Side-chain changes in a helical minibinder against a TRAP transporter substrate-binding protein

The binder covers a patch of hydrophobic loop residues on the substrate-binding protein of a TRAP-type C4-dicarboxylate transport system, together with parts of an adjoining charged helix and nearby strands. It is 64 residues long and meets this surface with two helices. All structures and binding outcomes described here are computational estimates, and none has been measured.

Target sequence: MKRFLLGTTFAVFGAGLAQAETWQMSADAPDGNYLTQNIRAFADDVARLTEGELEIEVVSNSVLLKRPELKRGVQRGIVPIGEVLISALGNEDAAYSADAVPLLATTFDEAKALWDASRPIYEEKLAEEGLVLLYAAPWPPQGIYMNSEVTDASSFDGVKFRAYNPSTARLAELLGAVPATIATAEISQAFSTGVINGMITSPSTGVDSQAWDFVSHYYDVQAFIPKNMVIVNQRSFDGLDEGVQGALREAADLAETRGWEMAETATTEATQTMADNGMQVLPTPEGLATDFEAIAETMRAEWLEQAGEDGQTIVDGLN

Starting binder sequence: SEARLRFLEANYRSLQRLEAQFLGELAQAKADGDEYKRAKAQLMVGIVRGVMGVQREQIRRAKQ

Folding the sequences together gives this model.
């Protein structure tokens, strides 16, 4: 009778190889930036640790999704994975502005403590929105770019000042400047046409935009250390085998460690590159340092009120 | 390269399905008179179409 066809063919189901799956990843910065280099190393680790079952194609320089679109694009499955500036989300929830509060954390050790205190809160918020948090890595400490000499806050009176998140817009207002929201790709033209005459950003962004072509002074204020986080669509993550999920998280842990280590060297190298190209790289003027402390105290109080229990939990975790 | 083209084309079809989903959400929000949902669905239509544009260019270059 012809019944042995059933008994011998069931073992074949266990012999199938998993097919390779490819994800496109939206990355924030250009290819020359260390944060994008770290993401490409993360993608390499994912391919290695999954033995090619998951491959990540990185699309850099915000080509797929701009900062304001990134979280929603990943949440709704337009791309399965992406990198976003955490503090760009501050209007959705003030807890995300913690690393853009001036003078709250100004060294990499302090920024790491701030990350450790805030990560569980962000993981919970993102999970409620169908997102998985993998890791975060810091930008360099933020400095001030001006086309004129700065002595104190009055040097900013009426200056058209590029902002990139709610915190930098508020900082510009408290300095007496006029904030303008300008995407990174538009910085060069905005300066060249006089739409802006100052900005706050990292020395890495100064190099990425070739700031020496359009702005003359860089003040190394070290106002705050913002972070980019990498997030995954929950349904896309849940669709992976458990072993692939584990490998993705292992690659993320490696990427976090590597990103924090790279940031110190990147800060020094980017600052030196701007000086080598003719920008005046200057310490914080004493008058500005005094004014910045008052501004920072105001902004910390505003942030704590806006962030509520989450803000208090984060601050308590710094101790 | 042929594998990459198949991936890009399959991914583009997935984006087309998402576009259809968001257009359906937009139509439903209009029918319900729900301005908040209408604005959000309109935003998602714009975003998915932007990514589809990038992907279309990737496909064009992969065929060269």
């Amino acid at each position: 009778m012809k019944r042995f066809l059933l008994g011998t063919t069931f073992a074949v189901f266990g012999a199938g190889l998993a097919q390779a799956e490819t994800w496109q990843m939206s990355a924030d910065a250009p290819d020359g930036n260390y944060l994008t280099q770290n993401i490409r190393a993360f993608a390499d680790d994912v391919a290695r640790l999954t033995e090619g079952e998951l491959e990540i194609e990185v699309v850099s320089n915000s080509v797929l999704l701009k900062r304001p679109e990134l979280k929603r694009g990943v949440q709704r499955g337009i791309v399965p994975i992406g990198e976003v500036l955490i503090s760009a989300l501050g209007n959705e929830d003030a807890a995300y502005s913690a690393d853009a509060v001036p003078l709250l954390a100004t060294t990499f050790d302090e920024a790491k403590a701030l990350w450790d205190a805030s990560r569980p809160i962000y993981e919970e918020k993102l999970a409620e929105e169908g997102l998985v948090l993998l890791y975060a890595a810091p930008w360099p400490p933020q400095g001030i770019y001006m086309n004129s000499e700065v002595t104190d806050a009055s040097s900013f009176d009426g200056v058209k000042f590029r902002a990139y998140n709610p915190s930098t817009a508020r900082l510009a207002e408290l300095l007496g400047a006029v904030p303008a929201t300008i995407a990174t790709a538009e910085i060069s033209q905005a300066f060249s046409t006089g739409v802006i005459n100052g900005m706050i950003t990292s020395p890495s962004t100064g190099v990425d935009s070739q700031a020496w072509d359009f702005v003359s002074h860089y003040y190394d204020v070290q106002a705050f250390i913002p972070k980019n986080m990498v997030i995954v669509n929950q349904r896309s993550f849940d669709g992976l085998d458990e072993g692939v999920q584990g490998a993705l998280r292992e690659a993320a842990d490696l990427a976090e460690t590597r990103g924090w280590e790279m940031a110190e060297t990147a800060t020094t190298e980017a600052t030196q590159t701007m000086a080598d190209n003719g920008m005046q790289v200057l310490p914080t003027p004493e008058g500005l340092a005094t004014d910045f402390e008052a501004i920072a105290e105001t902004m910390r109080a505003e942030w704590l009120e806006q962030a509520g229990e989450d803000g208090q939990t984060i601050v308590d975790g710094l101790n | 390269s042929e594998a990459r083209l198949r991936f890009l084309e399959a991914n583009y079809r997935s984006l087309q399905r998402l576009e259809a989903q968001f257009l359906g959400e937009l139509a439903q929000a209009k029918a319900d008179g729900d301005e908040y949902k209408r604005a959000k669905a309109q935003l998602m239509v714009g975003i998915v179409r932007g990514v589809m544009g990038v992907q279309r260019e990737q496909i064009r270059r992969a065929k060269q």

In the starting model, binder residues L15, L18, F22, I47, V48 and V51 gather around target I78, while binder R4 and E25 form salt bridges with target E57 and R76, respectively. Each mutant is made from and compared with the template, meaning the best design so far.

1. S14Y replaces a serine in binder helix 1 that has no stable contact with the target. The change is predicted to be strongly deleterious and is not kept. The mutant cannot be placed reliably on the target, so no contacts are available to explain the result.

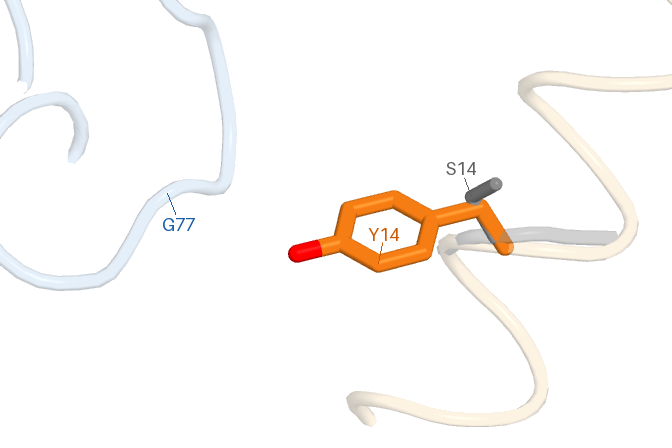
S14Y overlaid on the template's pose near target G77, with the old side chain in gray, the new one in orange and the target in blue. In every panel, a dashed line is a polar contact in that particular model; the description keeps to bonds found in a majority of the models.

2. M44Y changes a methionine in binder helix 2 that lies against target R72 and R76. This mutant outperforms the template by a wide margin in silico and takes its place. The tyrosine meets the same two arginines, and its flat ring probably offers their side chains a broader, firmer surface than flexible methionine does.

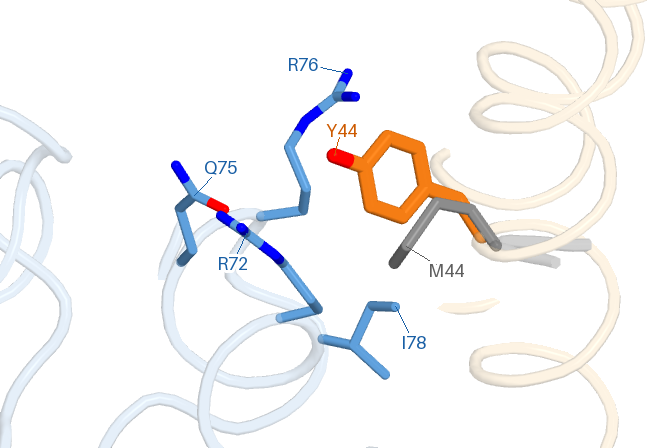
M44Y with target R72, Q75, R76 and I78.

3. L18R puts a charge in helix 1 where leucine rests on target I78. By the model, the mutant is far less likely to bind, and leucine stays. The arginine touches target G77 and I78 and hydrogen-bonds to the backbone of R76 and G77. These bonds may not repay the cost of bringing a positive charge into a hydrophobic cluster beside target R76.

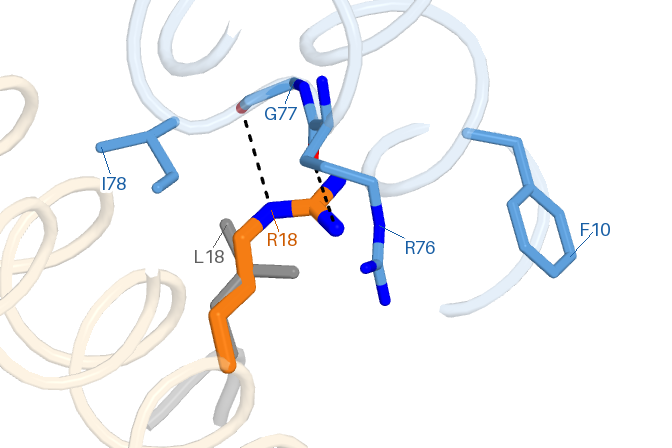
L18R with target F10, R76, G77 and I78.

4. V51M lengthens a helix 2 residue that, in the current template, sits among target L65, I78 and V79. It is predicted to impair binding severely and is dropped. No dependable bound structure emerges, possibly because a space that suits compact valine cannot take a longer chain.

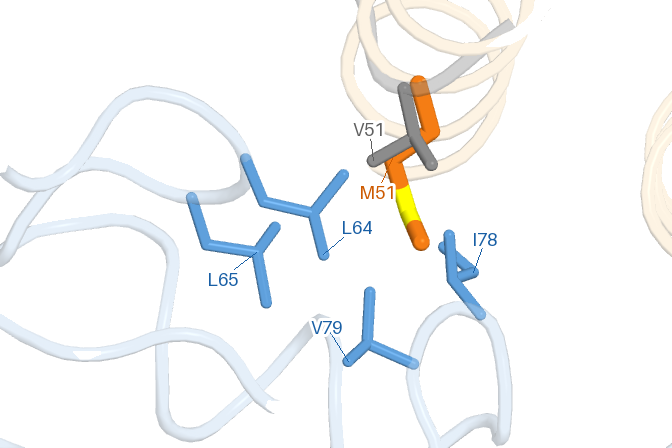
V51M overlaid on the template's pose, with target L64, L65, I78 and V79.

5. F7T removes a helix 1 ring that lies across target strand residues T22 and Q24. The mutant greatly underperforms in silico, leaving the template unchanged. Threonine reaches only target T22, which suggests that a broad side chain is needed to cover both residues.

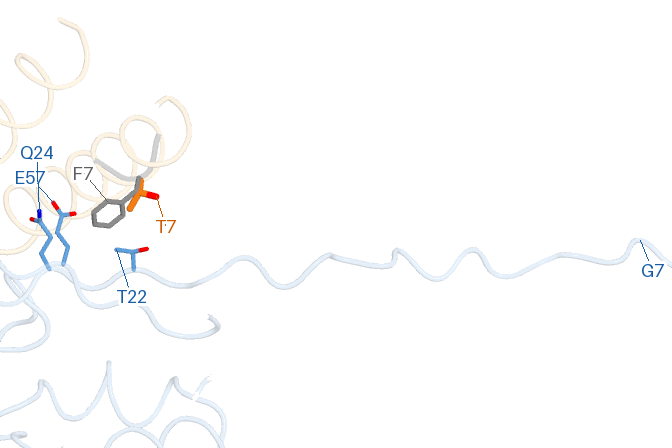
F7T with target G7, T22, Q24 and E57.

6. Q55V replaces a helix 2 glutamine that hydrogen-bonds to target Q24. The change is predicted to be beneficial and joins M44Y in the template. Valine only grazes target Q24, so the contacts do not account for the gain. An exposed hydrogen bond competes with water, and this one may have contributed little.

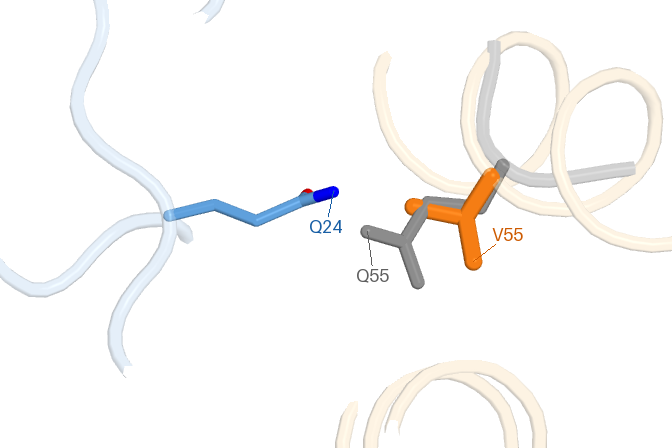
Q55V with target Q24.

7. S14Y is now made in the template carrying M44Y and Q55V, where the serine still lacks a consistent target contact. The change is predicted to be neutral, and serine is retained. The tyrosine hydrogen-bonds to the backbone of target G77 without evident advantage. The contrast with mutant 1 suggests that the computed effect of a change can depend on the rest of the binder.

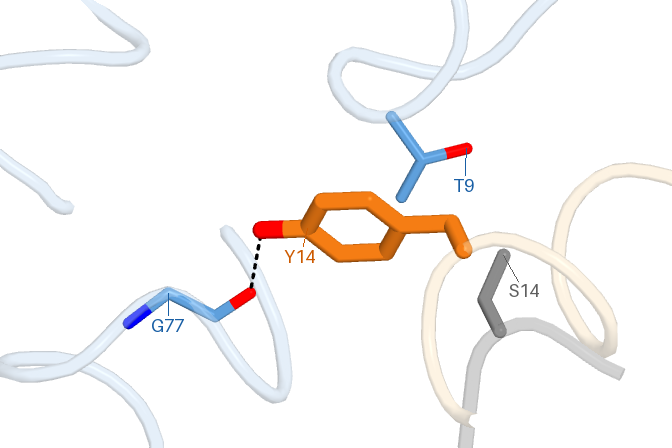
S14Y with target T9 and G77.

8. I47M alters a helix 2 isoleucine in contact with target E69 and I78. The mutant performs about as well as the template in silico and does not replace it. Methionine keeps both contacts and adds target L65, so the site appears to tolerate another nonpolar chain of similar size.

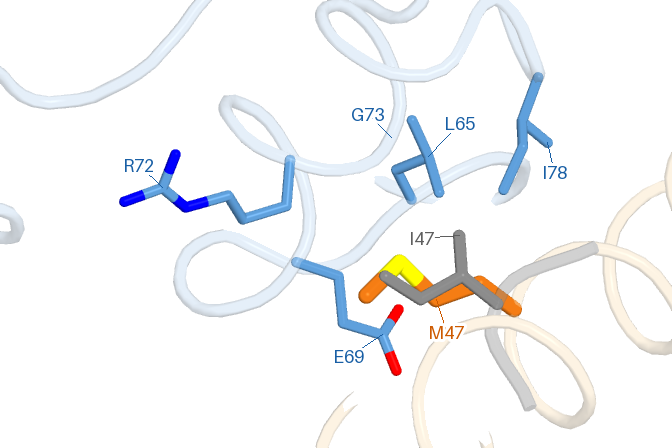
I47M with target L65, E69, R72, G73 and I78.

9. V54Y introduces a ring in helix 2 where valine meets target V63 and L64. The model finds this mutant less likely to bind, and valine stays. Tyrosine keeps those contacts and reaches target V59, but binder V51 loses touch with target L65, and binder Q58 loses its hydrogen bond to target Q24. The added bulk probably shifts the neighboring parts of the helix.

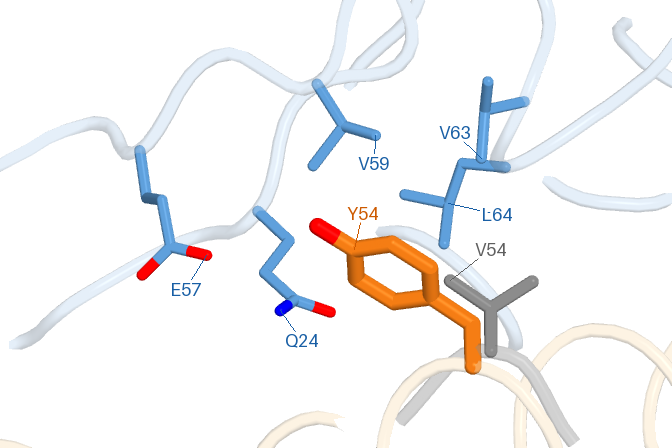
V54Y with target Q24, E57, V59, V63 and L64.

10. I47R substitutes arginine for the isoleucine lying against target E69 and I78. The predicted effect is strongly deleterious, so the template stands. The model settles on no reliable binding arrangement. Although arginine could in principle pair with target E69, its charge is probably ill suited to the nonpolar surface around I78.

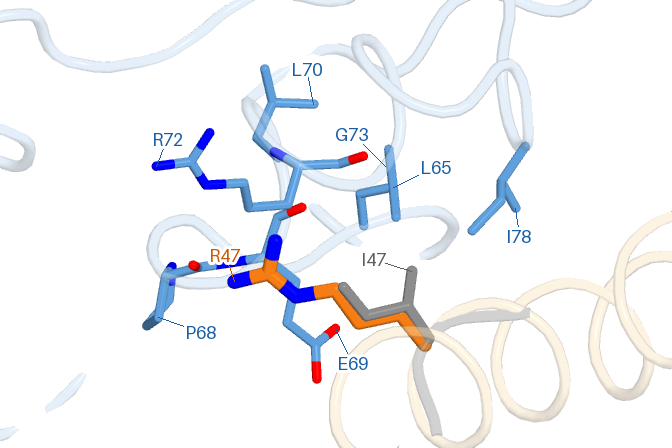
I47R overlaid on the template's pose, with target L65, P68, E69, L70, R72, G73 and I78.

11. F22M exchanges a helix 1 ring that contacts target R76 and I78 for a flexible chain. In silico, the mutant underperforms by a large margin and is set aside. Methionine touches the same two residues, so the partners alone do not explain the loss. The ring may provide a flat, rigid face that methionine cannot reproduce.

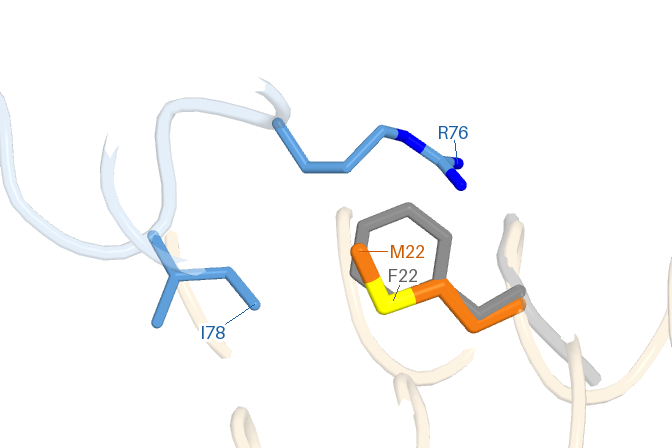
F22M with target R76 and I78.

12. Q58Y replaces the helix 2 glutamine that still hydrogen-bonds to target Q24. This change is predicted to impair binding greatly and is not carried forward. The mutant's position on the target is uncertain, and either loss of the bond or the bulk of the ring could be responsible.

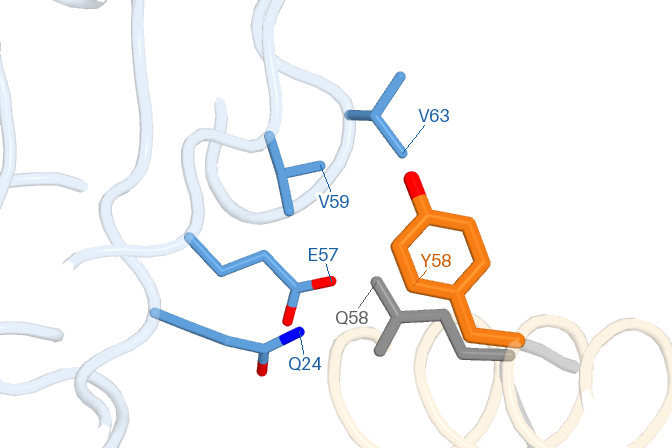
Q58Y with target Q24, E57, V59 and V63.

13. F22Q places a polar amide where phenylalanine lies against target R76 and I78. Binding becomes much less likely, by the model, and phenylalanine is kept. No trustworthy complex is obtained. Together with F22M, the result suggests that this position depends on the aromatic ring, with neither a polar nor a nonpolar flexible chain able to stand in.

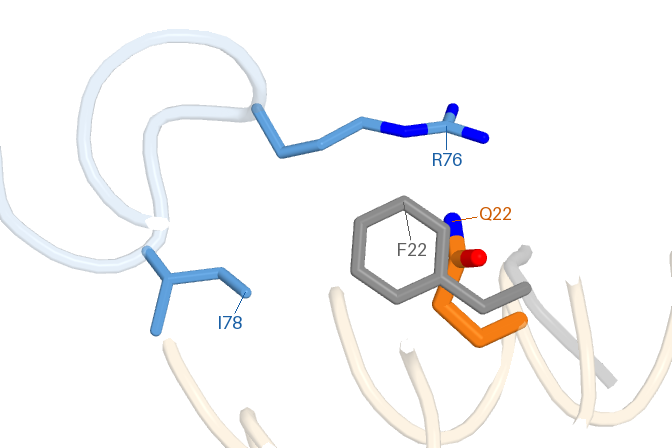
F22Q overlaid on the template's pose, with target R76 and I78.

14. I47Q brings an uncharged polar residue to the site where isoleucine touches target E69 and I78. It is predicted to be highly deleterious and is discarded. The bound orientation is poorly defined. Glutamine is close in size to the tolerated methionine, so polarity is the likelier cause, in keeping with I47R.

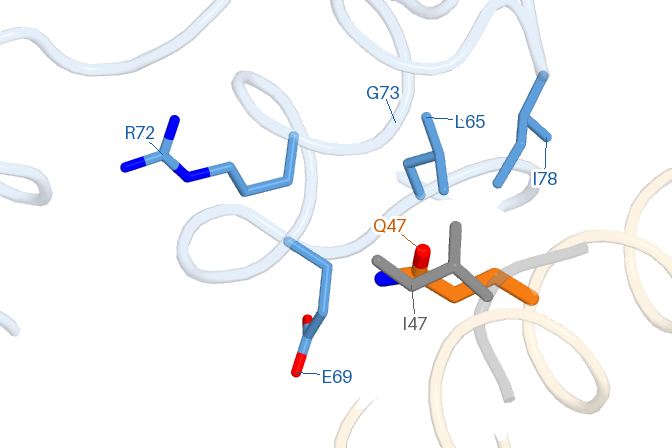
I47Q with target L65, E69, R72, G73 and I78.

15. R4N changes the helix 1 arginine that forms a salt bridge with target E57. The mutant underperforms sharply in silico, and arginine remains. Asparagine is shorter and uncharged and scarcely reaches target E57, which points to the lost ion pair as the cause.

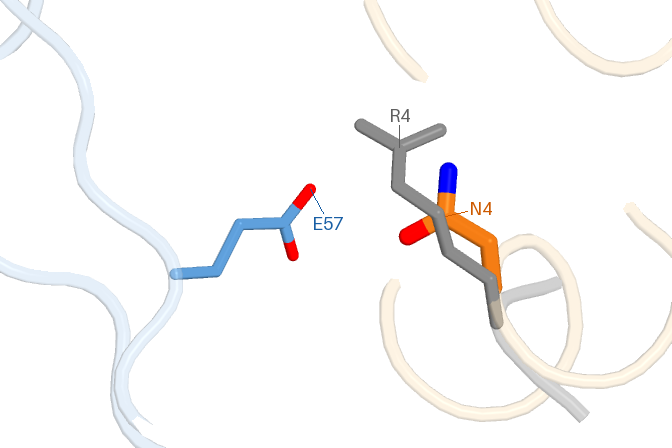
R4N with target E57.

16. F7V puts a branched nonpolar residue in place of the ring spanning target T22 and Q24. The change is predicted to impair binding and is not adopted. Like threonine, valine contacts only target T22. Its penalty is milder, though against a different template, and both results suggest that a small side chain covers too little of the strand.

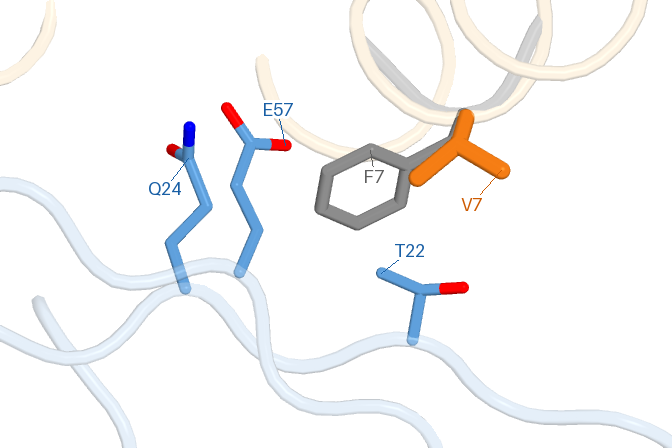
F7V with target T22, Q24 and E57.

The best design overall is mutant 6, which carries M44Y and Q55V. It far outperforms the starting binder in silico, and its interface is predicted with confidence.

Final binder sequence: SEARLRFLEANYRSLQRLEAQFLGELAQAKADGDEYKRAKAQLYVGIVRGVMGVVREQIRRAKQ

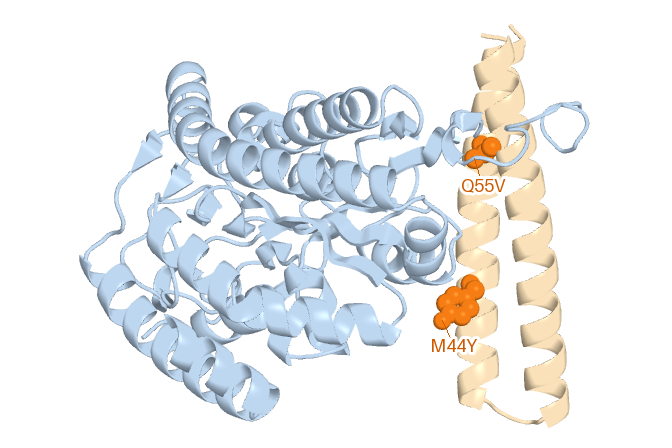
The whole final complex, with the target in pale blue, the binder in pale orange and the side chains changed by M44Y and Q55V as orange spheres.

Against this target, the predictions favor a hydrophobic cluster around target I78, built from binder L15, L18, F22, I47, V48 and V51. Binder position 47 accepts isoleucine or methionine, while positions 51 and 54, which face the target loop at residues 63 to 65, favor compact valine. Aromatic rings are preferred at three binder positions: F7 over target T22 and Q24, F22 against target R76 and I78, and Y44 against target R72 and R76.

Around this core, the predictions favor keeping binder R4 paired with target E57 and binder Q58 bonded to target Q24, with valine preferred to glutamine at binder position 55. Binder L15, V48 and E25, the last paired with target R76, keep their contacts but are not varied here. The changes to avoid in the binder are a positive charge at 18, polar or charged residues at 47, added bulk at 51, 54 or 58, removal of the rings at 7 or 22, and a short neutral residue at 4.